# Side-chain substitutions in a minibinder against histidinol-phosphatase

The starting design was an 82-residue minibinder that lay with its second helix across a loop-rich surface of histidinol-phosphatase from Bacillota.

Target sequence: MIDLHNHSEFSFDSKTPIEENIQAAINKNLKYIAVTDHMDLIKVTDNYEDGIDIPGYFEKVKILKEKYKDKIKVLYGIEVGIQYETAKKNDEITSQFDFDFIIGSIHSLKEQDIVLDRLFYKYPPRDLYKLYYTEMLKAVESTKNFDVLGHIDYIDRYAPSNKTIPNIIEYKDIIEEILKYLIKNNKGIEVNTAGIRAGLSYMHPKKEVLKWYRELGGEIITIGSDAHRKEDIGEGVFEACEMLKELGFKGVYVFEKRVPKKIEF

Starting binder sequence: MRLTVTYKLDYFGAKFVATLEGTEKELRFKLTDELVKFLRKNFPQLSREVTEAKAAYLMRDFMNELKAAGYKDGAEITLRFP

Predicted starting complex, target first:
Amino acid sequence: MIDLHNHSEFSFDSKTPIEENIQAAINKNLKYIAVTDHMDLIKVTDNYEDGIDIPGYFEKVKILKEKYKDKIKVLYGIEVGIQYETAKKNDEITSQFDFDFIIGSIHSLKEQDIVLDRLFYKYPPRDLYKLYYTEMLKAVESTKNFDVLGHIDYIDRYAPSNKTIPNIIEYKDIIEEILKYLIKNNKGIEVNTAGIRAGLSYMHPKKEVLKWYRELGGEIITIGSDAHRKEDIGEGVFEACEMLKELGFKGVYVFEKRVPKKIEF
Amino acid sequence: MRLTVTYKLDYFGAKFVATLEGTEKELRFKLTDELVKFLRKNFPQLSREVTEAKAAYLMRDFMNELKAAGYKDGAEITLRFP
């Protein structure tokens, strides 16, 4: 079992020491954990471009990887907030470090964080979702240095209760353009278990998207909890594997030094 | 519904002052944990996961707005919630 998406004290929205996340993964008999804290360069305001302390992050992970080498494989990872405007800078920064695994994720649109749901009151839902997937295509086409696209339908997680989540079929064409691009460029997608904890009846992405990915010949899939607390490390990863088996996938992937390695079911 | 957040400086430091739209209640937060407790009490329909994420992002936006305002007393930020 694997958890390739989680957050620590190196992320602005988590307080957990990296070591406690590793210990939680060991206690759940995980074989791999990737440490994947936030790097989000574009802020809602132009005044702040604070990044993660990547050198300090690497030094900490180096120590912990050696300390726990006989119990779990600890991987150097990062979750990069991607958008067209920062693609070159994101690639420039991440290429300076020897990551094992890089997640590319859409966290904001028009310099506004999706978490705060302000966009749902600025745009009708169908227009907002068209913008979301259109900007996602631009971001994945312009960012070279990532391995998997994180939580494709993330925007669903933060839809206010009084706003309709459009049917995903309405966006099939553009989602398939995204998926085709990823496959052509030897990139994958993430199954993110946090959708259930967030109150959705599904993990990210919805099964429809996973079916389309498989039909297009996609194979590379990683699994992550998106844990911001140590108690959530590894949460839902077994269920995600069962769901993927049921959909016809033959395994999931880990990345070491940016090389995908299949873990068969 | 809107949560309006301002800050006040006093002898003990900066404090957050929040007003929930539709009430006359002044609320005070010093830490993200206090904001989480407030949101869980007033918006129990939200999952723990969503509540904690929103609190972290609201606090970051608030701190960024305080920096932009030069940490001046009475700066006001309008945060929409949920």

Near the beginning of this helix, the binder's Ser47, Glu49, Val50 and Ala53 met a patch formed by the target's Tyr158, Arg197 and Ala198. Further along, binder residues Lys54, Tyr57, Arg60 and Asp61 faced the target loops carrying Phe12 and Asp113 to Leu116, along with neighbouring Asp117 and Arg118. From the first helix, Asp33 formed a salt bridge with target Lys15. All structures and binding outcomes described here were computed rather than measured.

## K67E and A68R

The first variant altered binder Lys67 and Ala68, late in the second helix, neither of which touched the target consistently. It was predicted to bind far less tightly than the starting design, and no reliable binding pose emerged. The contacts did not explain the loss, nor could it be assigned to either substitution alone.

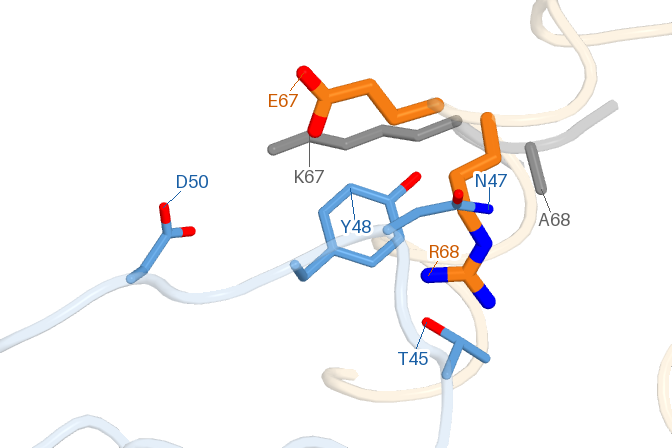
K67E and A68R overlaid on the earlier pose near target Thr45, Asn47, Tyr48 and Asp50, with old side chains gray, new ones orange and target residues blue. Here and below, any dashes link polar atoms that lie close in one sampled model; the text goes by what most predictions agree on, which may be fewer bonds.

## R60S

Binder Arg60, in the second helix, rested against target Phe12 and formed a salt bridge with Asp113. Relative to the starting design, R60S was judged likely to be highly detrimental to binding. The model could not place the variant with confidence, probably because serine has neither the reach to cover the aromatic ring nor the charge to pair with the aspartate.

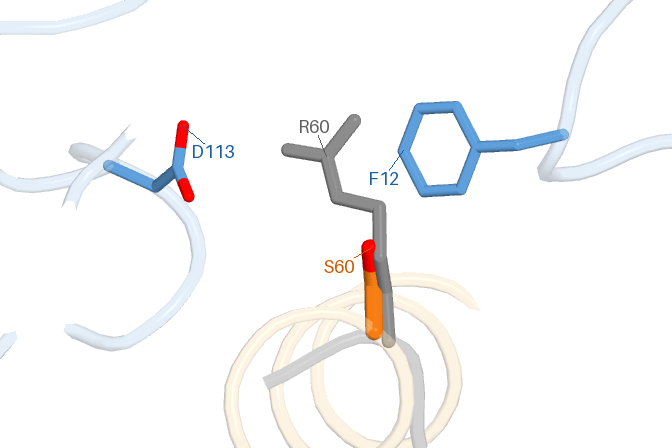
R60S overlaid on the earlier pose, with target Phe12 and Asp113.

## D61I

The adjacent binder residue, Asp61, paired with target Arg118 but also lay near the like charge of Asp113. Carrying D61I, the modelled complex appeared much less stable than the starting one, and its arrangement was uncertain. Any relief from repulsion was presumably outweighed by losing the salt bridge and placing a hydrophobic group among charges.

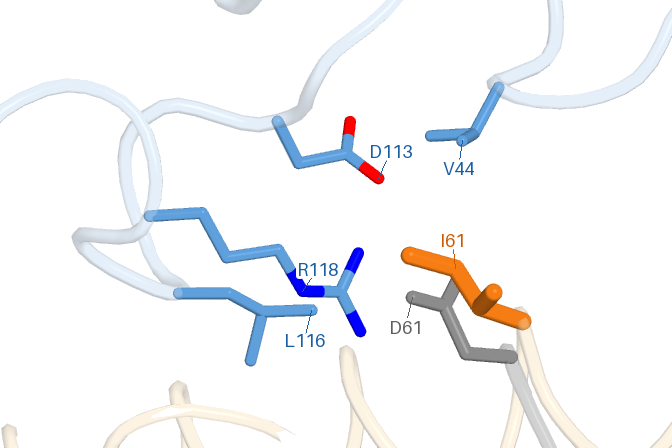
D61I overlaid on the earlier pose, with target Val44, Asp113, Leu116 and Arg118.

## Y57F

Binder Tyr57, midway along the second helix, packed against target Phe12, Asp113, Val115 and Leu116. Y57F improved predicted binding and became the best design so far. Phenylalanine kept the same partners, although binder Leu58 lost contact with target Leu116. The ring thus seemed sufficient for this largely hydrophobic site, but the contacts did not reveal why removing the hydroxyl helped.

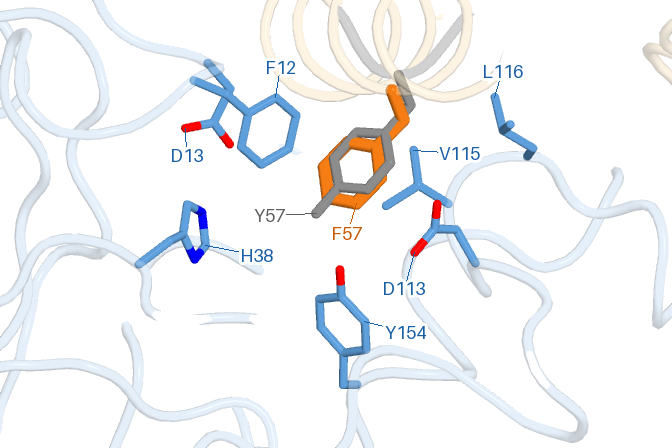
Y57F among target Phe12, Asp113, Val115 and Leu116.

## E49V

Binder Glu49, early in the second helix, lay against target Arg197 and Ala198, forming a salt bridge with the arginine while sitting close to the acidic Asp232. The E49V variant was expected to bind far more weakly than the best design so far. It adopted no dependable pose, perhaps because valine was too short to replace the lost interactions and is poorly suited to helices.

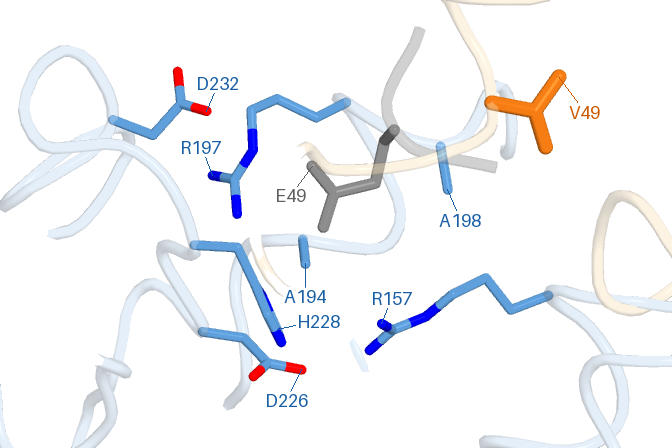
E49V overlaid on the earlier pose, with target Arg197, Ala198 and Asp232.

## F57R

Arginine next replaced binder Phe57, the ring set among target Phe12, Asp113, Val115 and Leu116. F57R was predicted to be severely detrimental relative to the best design so far, leaving the binder without a well-defined position. In this sequence background, a flexible, charged side chain apparently could not stand in for the ring.

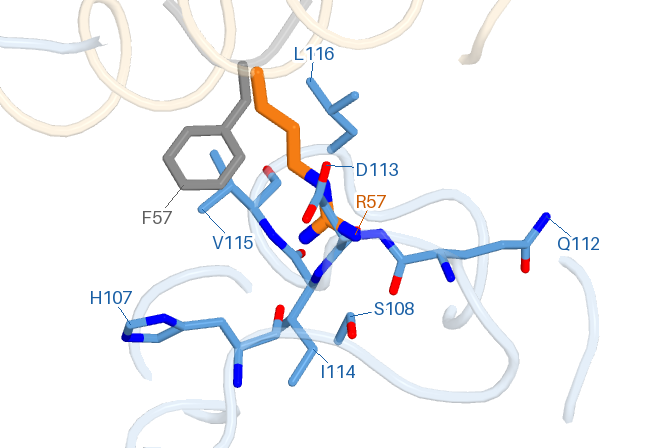
F57R overlaid on the earlier pose, beside target Asp113, Val115 and Leu116.

## F57G

Glycine at the same binder position removed the side chain that touched target Phe12 and the Asp113 loop. With F57G, the computed complex appeared far less stable than that of the best design so far, and no convincing pose was found. Glycine probably left the site empty and may also have loosened the helix.

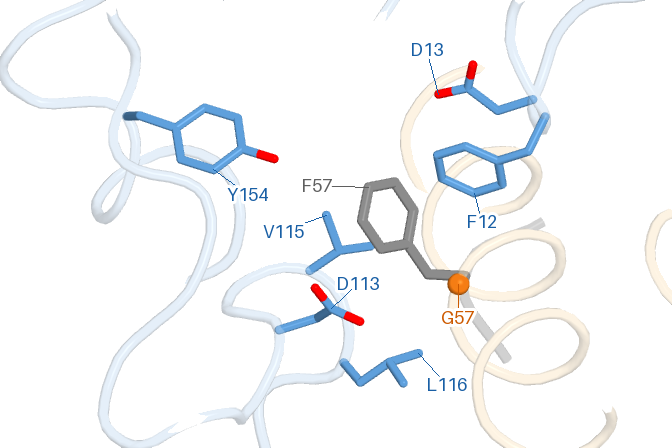
F57G overlaid on the earlier pose, with target Phe12, Asp113, Val115 and Leu116.

## M59Q and F81Y

Binder Met59, in the second helix, had no persistent target contact, while Phe81, in the third strand, only grazed target Tyr121. Together, M59Q and F81Y improved predicted binding, and both were carried forward. Gln59 hydrogen-bonded to the backbone of target Phe12, and Tyr81 packed against Leu116 and Asp117, hydrogen-bonding to the latter.

Elsewhere, binder Arg60 gained a salt bridge with target Asp40, Leu58 returned to Leu116, and Phe29 met Lys15, which lost its pairing with binder Asp33. New polar groups at the edges of the interface plausibly helped, although the two contributions could not be separated.

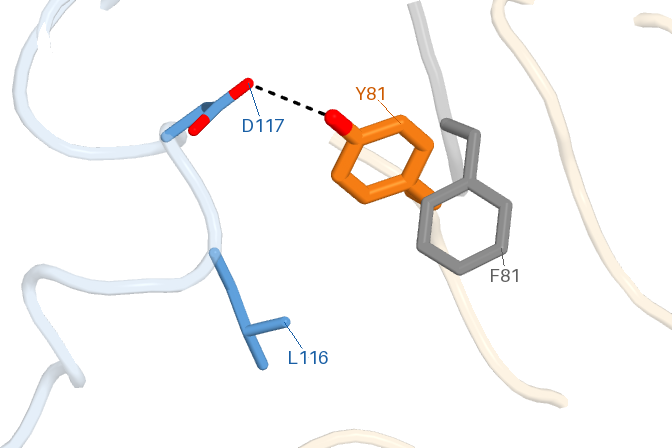
F81Y beside target Leu116 and Asp117, with the old binder overlaid on the new pose.

## F57Y

This substitution restored the hydroxyl to binder Phe57, still seated between target Phe12 and the Asp113 loop. The variant was expected to bind about as well as the best design so far, and phenylalanine was retained. Tyrosine touched the same residues, while binder Arg60 picked up contact with target Ile42. The earlier advantage of phenylalanine therefore seemed to depend on the surrounding sequence.

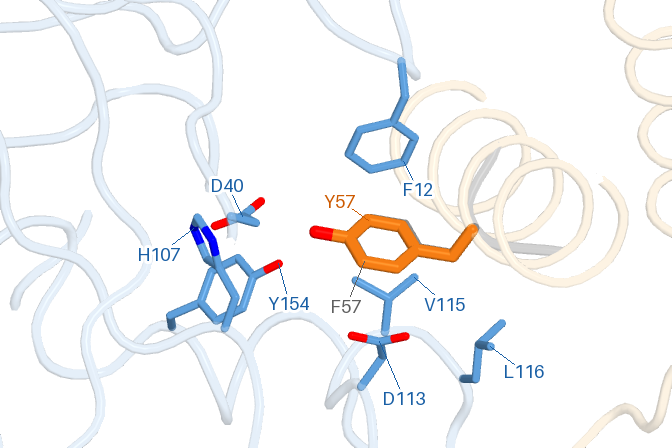
F57Y with target Phe12, Asp113, Val115 and Leu116.

## F29D

Binder Phe29, in the first helix, rested on target Lys15. F29D was predicted to benefit binding and gave a new best design so far. Asp29 still touched the lysine, and binder Asp33 recovered its salt bridge to it. Target Asp117 also changed partners, leaving binder Tyr81 and Pro82 for a hydrogen bond with Tyr11 and packing with the binder's own Phe12. A more acidic surface probably suited the lysine, though this distant rearrangement may have contributed too.

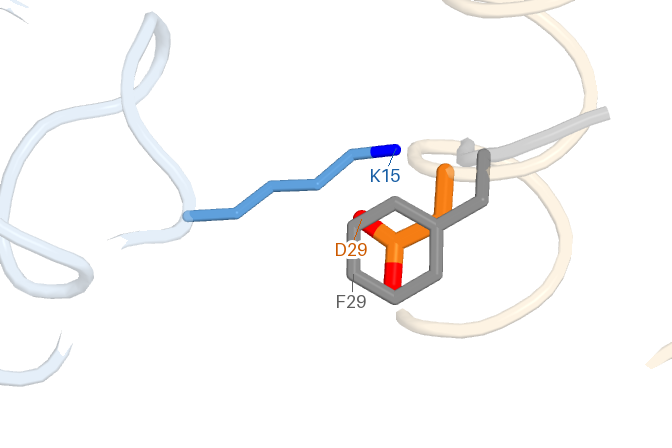
F29D beside target Lys15.

## V50I and L58F

Two hydrophobic residues in the binder's second helix were enlarged: Val50, which touched target Tyr158 and Ala198, and Leu58, which touched Leu116. The modelled complex appeared about as stable as that of the best design so far, and neither substitution was kept. Ile50 additionally reached target Arg157 and Phe58 stayed on Leu116, but binder Lys54 no longer packed on Val115. The extra bulk seemed to be accommodated without net benefit.

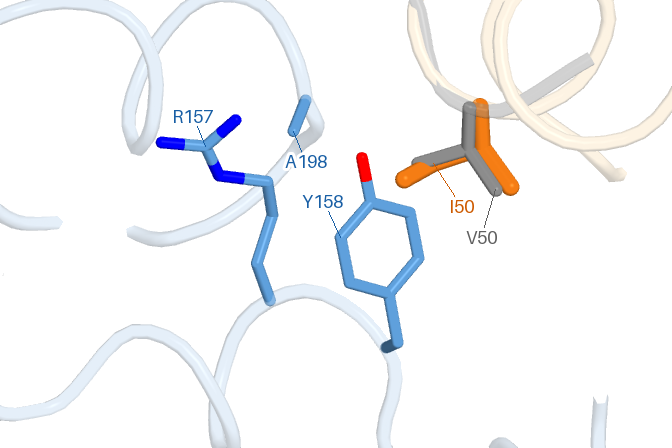
V50I with target Arg157, Tyr158 and Ala198.

## F12Y and F57R

The binder's Phe12, in a loop, lay against target Asp117 and Tyr121, while Phe57 occupied its site beside the Asp113 loop. Combining F12Y with F57R left predicted binding essentially unchanged from the best design so far, and the pair was not adopted. Tyr12 added hydrogen bonds to the backbone of target Leu116 and Arg118. Arg57 preserved the ring's contacts and formed salt bridges with target Asp13 and Asp113, while binder Gln59 lost its backbone hydrogen bond.

The contrast with F57R alone suggested that arginine could be tolerated when the binder was better anchored elsewhere. Whether that support came from Tyr12 or from the substitutions accepted in the meantime remained unresolved.

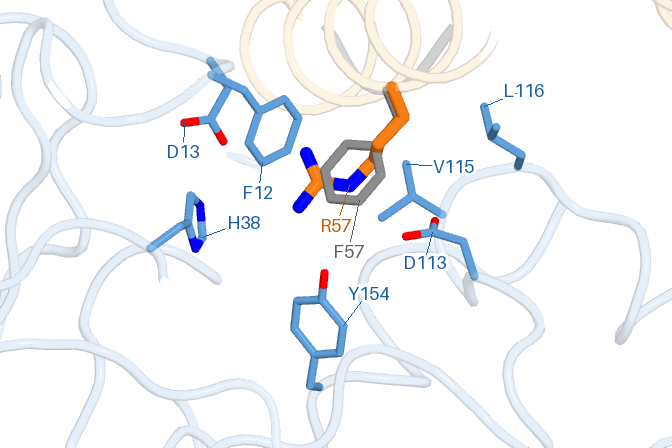
F57R among target Phe12, Asp13, Asp113, Val115 and Leu116.

## E49W

Tryptophan was tested in place of binder Glu49, the partner of target Arg197 and Ala198. The E49W variant was expected to bind about as tightly as the best design so far and was not retained. Trp49 kept both neighbours, extended to target Arg157, Ala194, Asp226 and His228, and hydrogen-bonded to Tyr158. However, the salt bridge to Arg197 disappeared, as did that between binder Arg48 and target Asp232. Broad packing apparently compensated for the lost charge pairs, as the smaller valine had not in an earlier background.

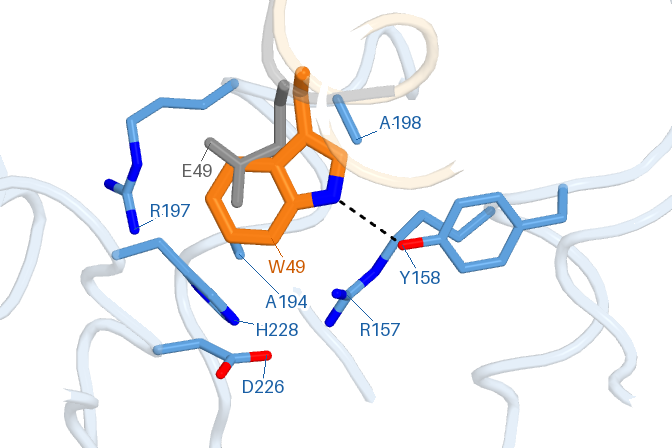
E49W with target Arg157, Tyr158, Ala194, Arg197, Ala198, Asp226 and His228.

## S47T

Binder Ser47, in the loop preceding the second helix, touched target Ala198 and hydrogen-bonded to its backbone. S47T was judged likely to be neutral for binding relative to the best design so far, and serine was kept. Threonine reproduced both interactions, suggesting that its extra methyl group added little.

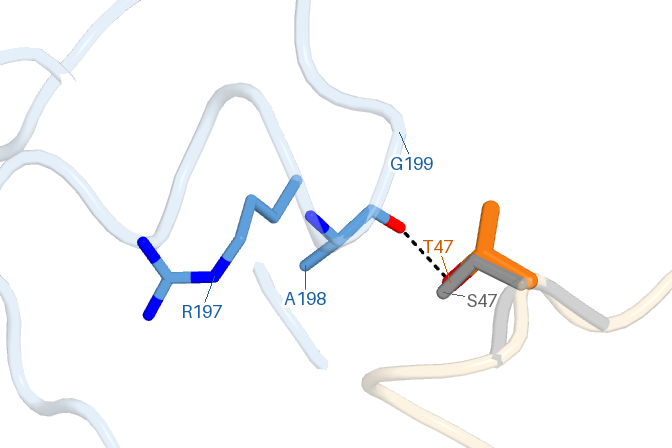
S47T beside target Arg197, Ala198 and Gly199.

## The resulting design

The best design overall carried F29D, Y57F, M59Q and F81Y. It was predicted to bind far better than the starting design, with a confidently modelled interface.

Final binder sequence: MRLTVTYKLDYFGAKFVATLEGTEKELRDKLTDELVKFLRKNFPQLSREVTEAKAAFLQRDFMNELKAAGYKDGAEITLRYP

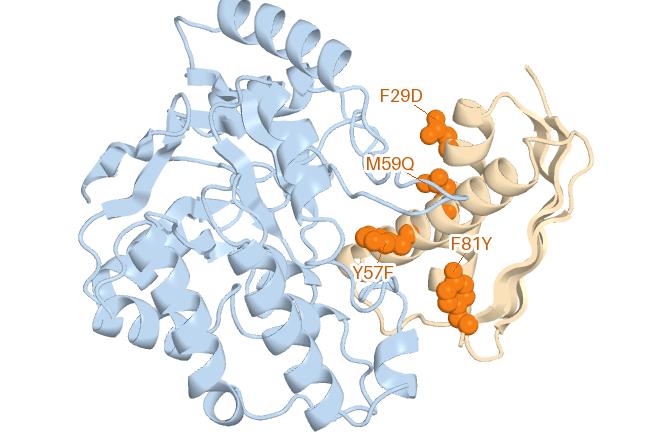
The final complex, with the target pale blue, the binder pale orange and side chains that differ from the start as orange spheres.

## What the target favors

The predictions favored an interface centred on the binder's second helix. Position 57 was best served by an aromatic ring against target Phe12, Val115 and Leu116, and position 60 by arginine reaching Asp40 and Asp113. At binder position 49, either glutamate paired with target Arg197 or a broadly packing tryptophan was acceptable. Hydrophobic residues at 50 and 58 and a small hydroxyl-bearing residue at 47 sufficed without enlargement.

Around this core, the models favored acidic binder residues at 29 and 33 facing target Lys15, and Gln59 and Tyr81 as a pair. They disfavored glycine at 57, serine at 60, valine at 49 and isoleucine at 61, while arginine at 57 was tolerated only alongside other changes. The combination of K67E and A68R was also best avoided; in the final model, binder Lys67 touched target Val44 and paired with the target's Glu49, a role not evident in the starting pose.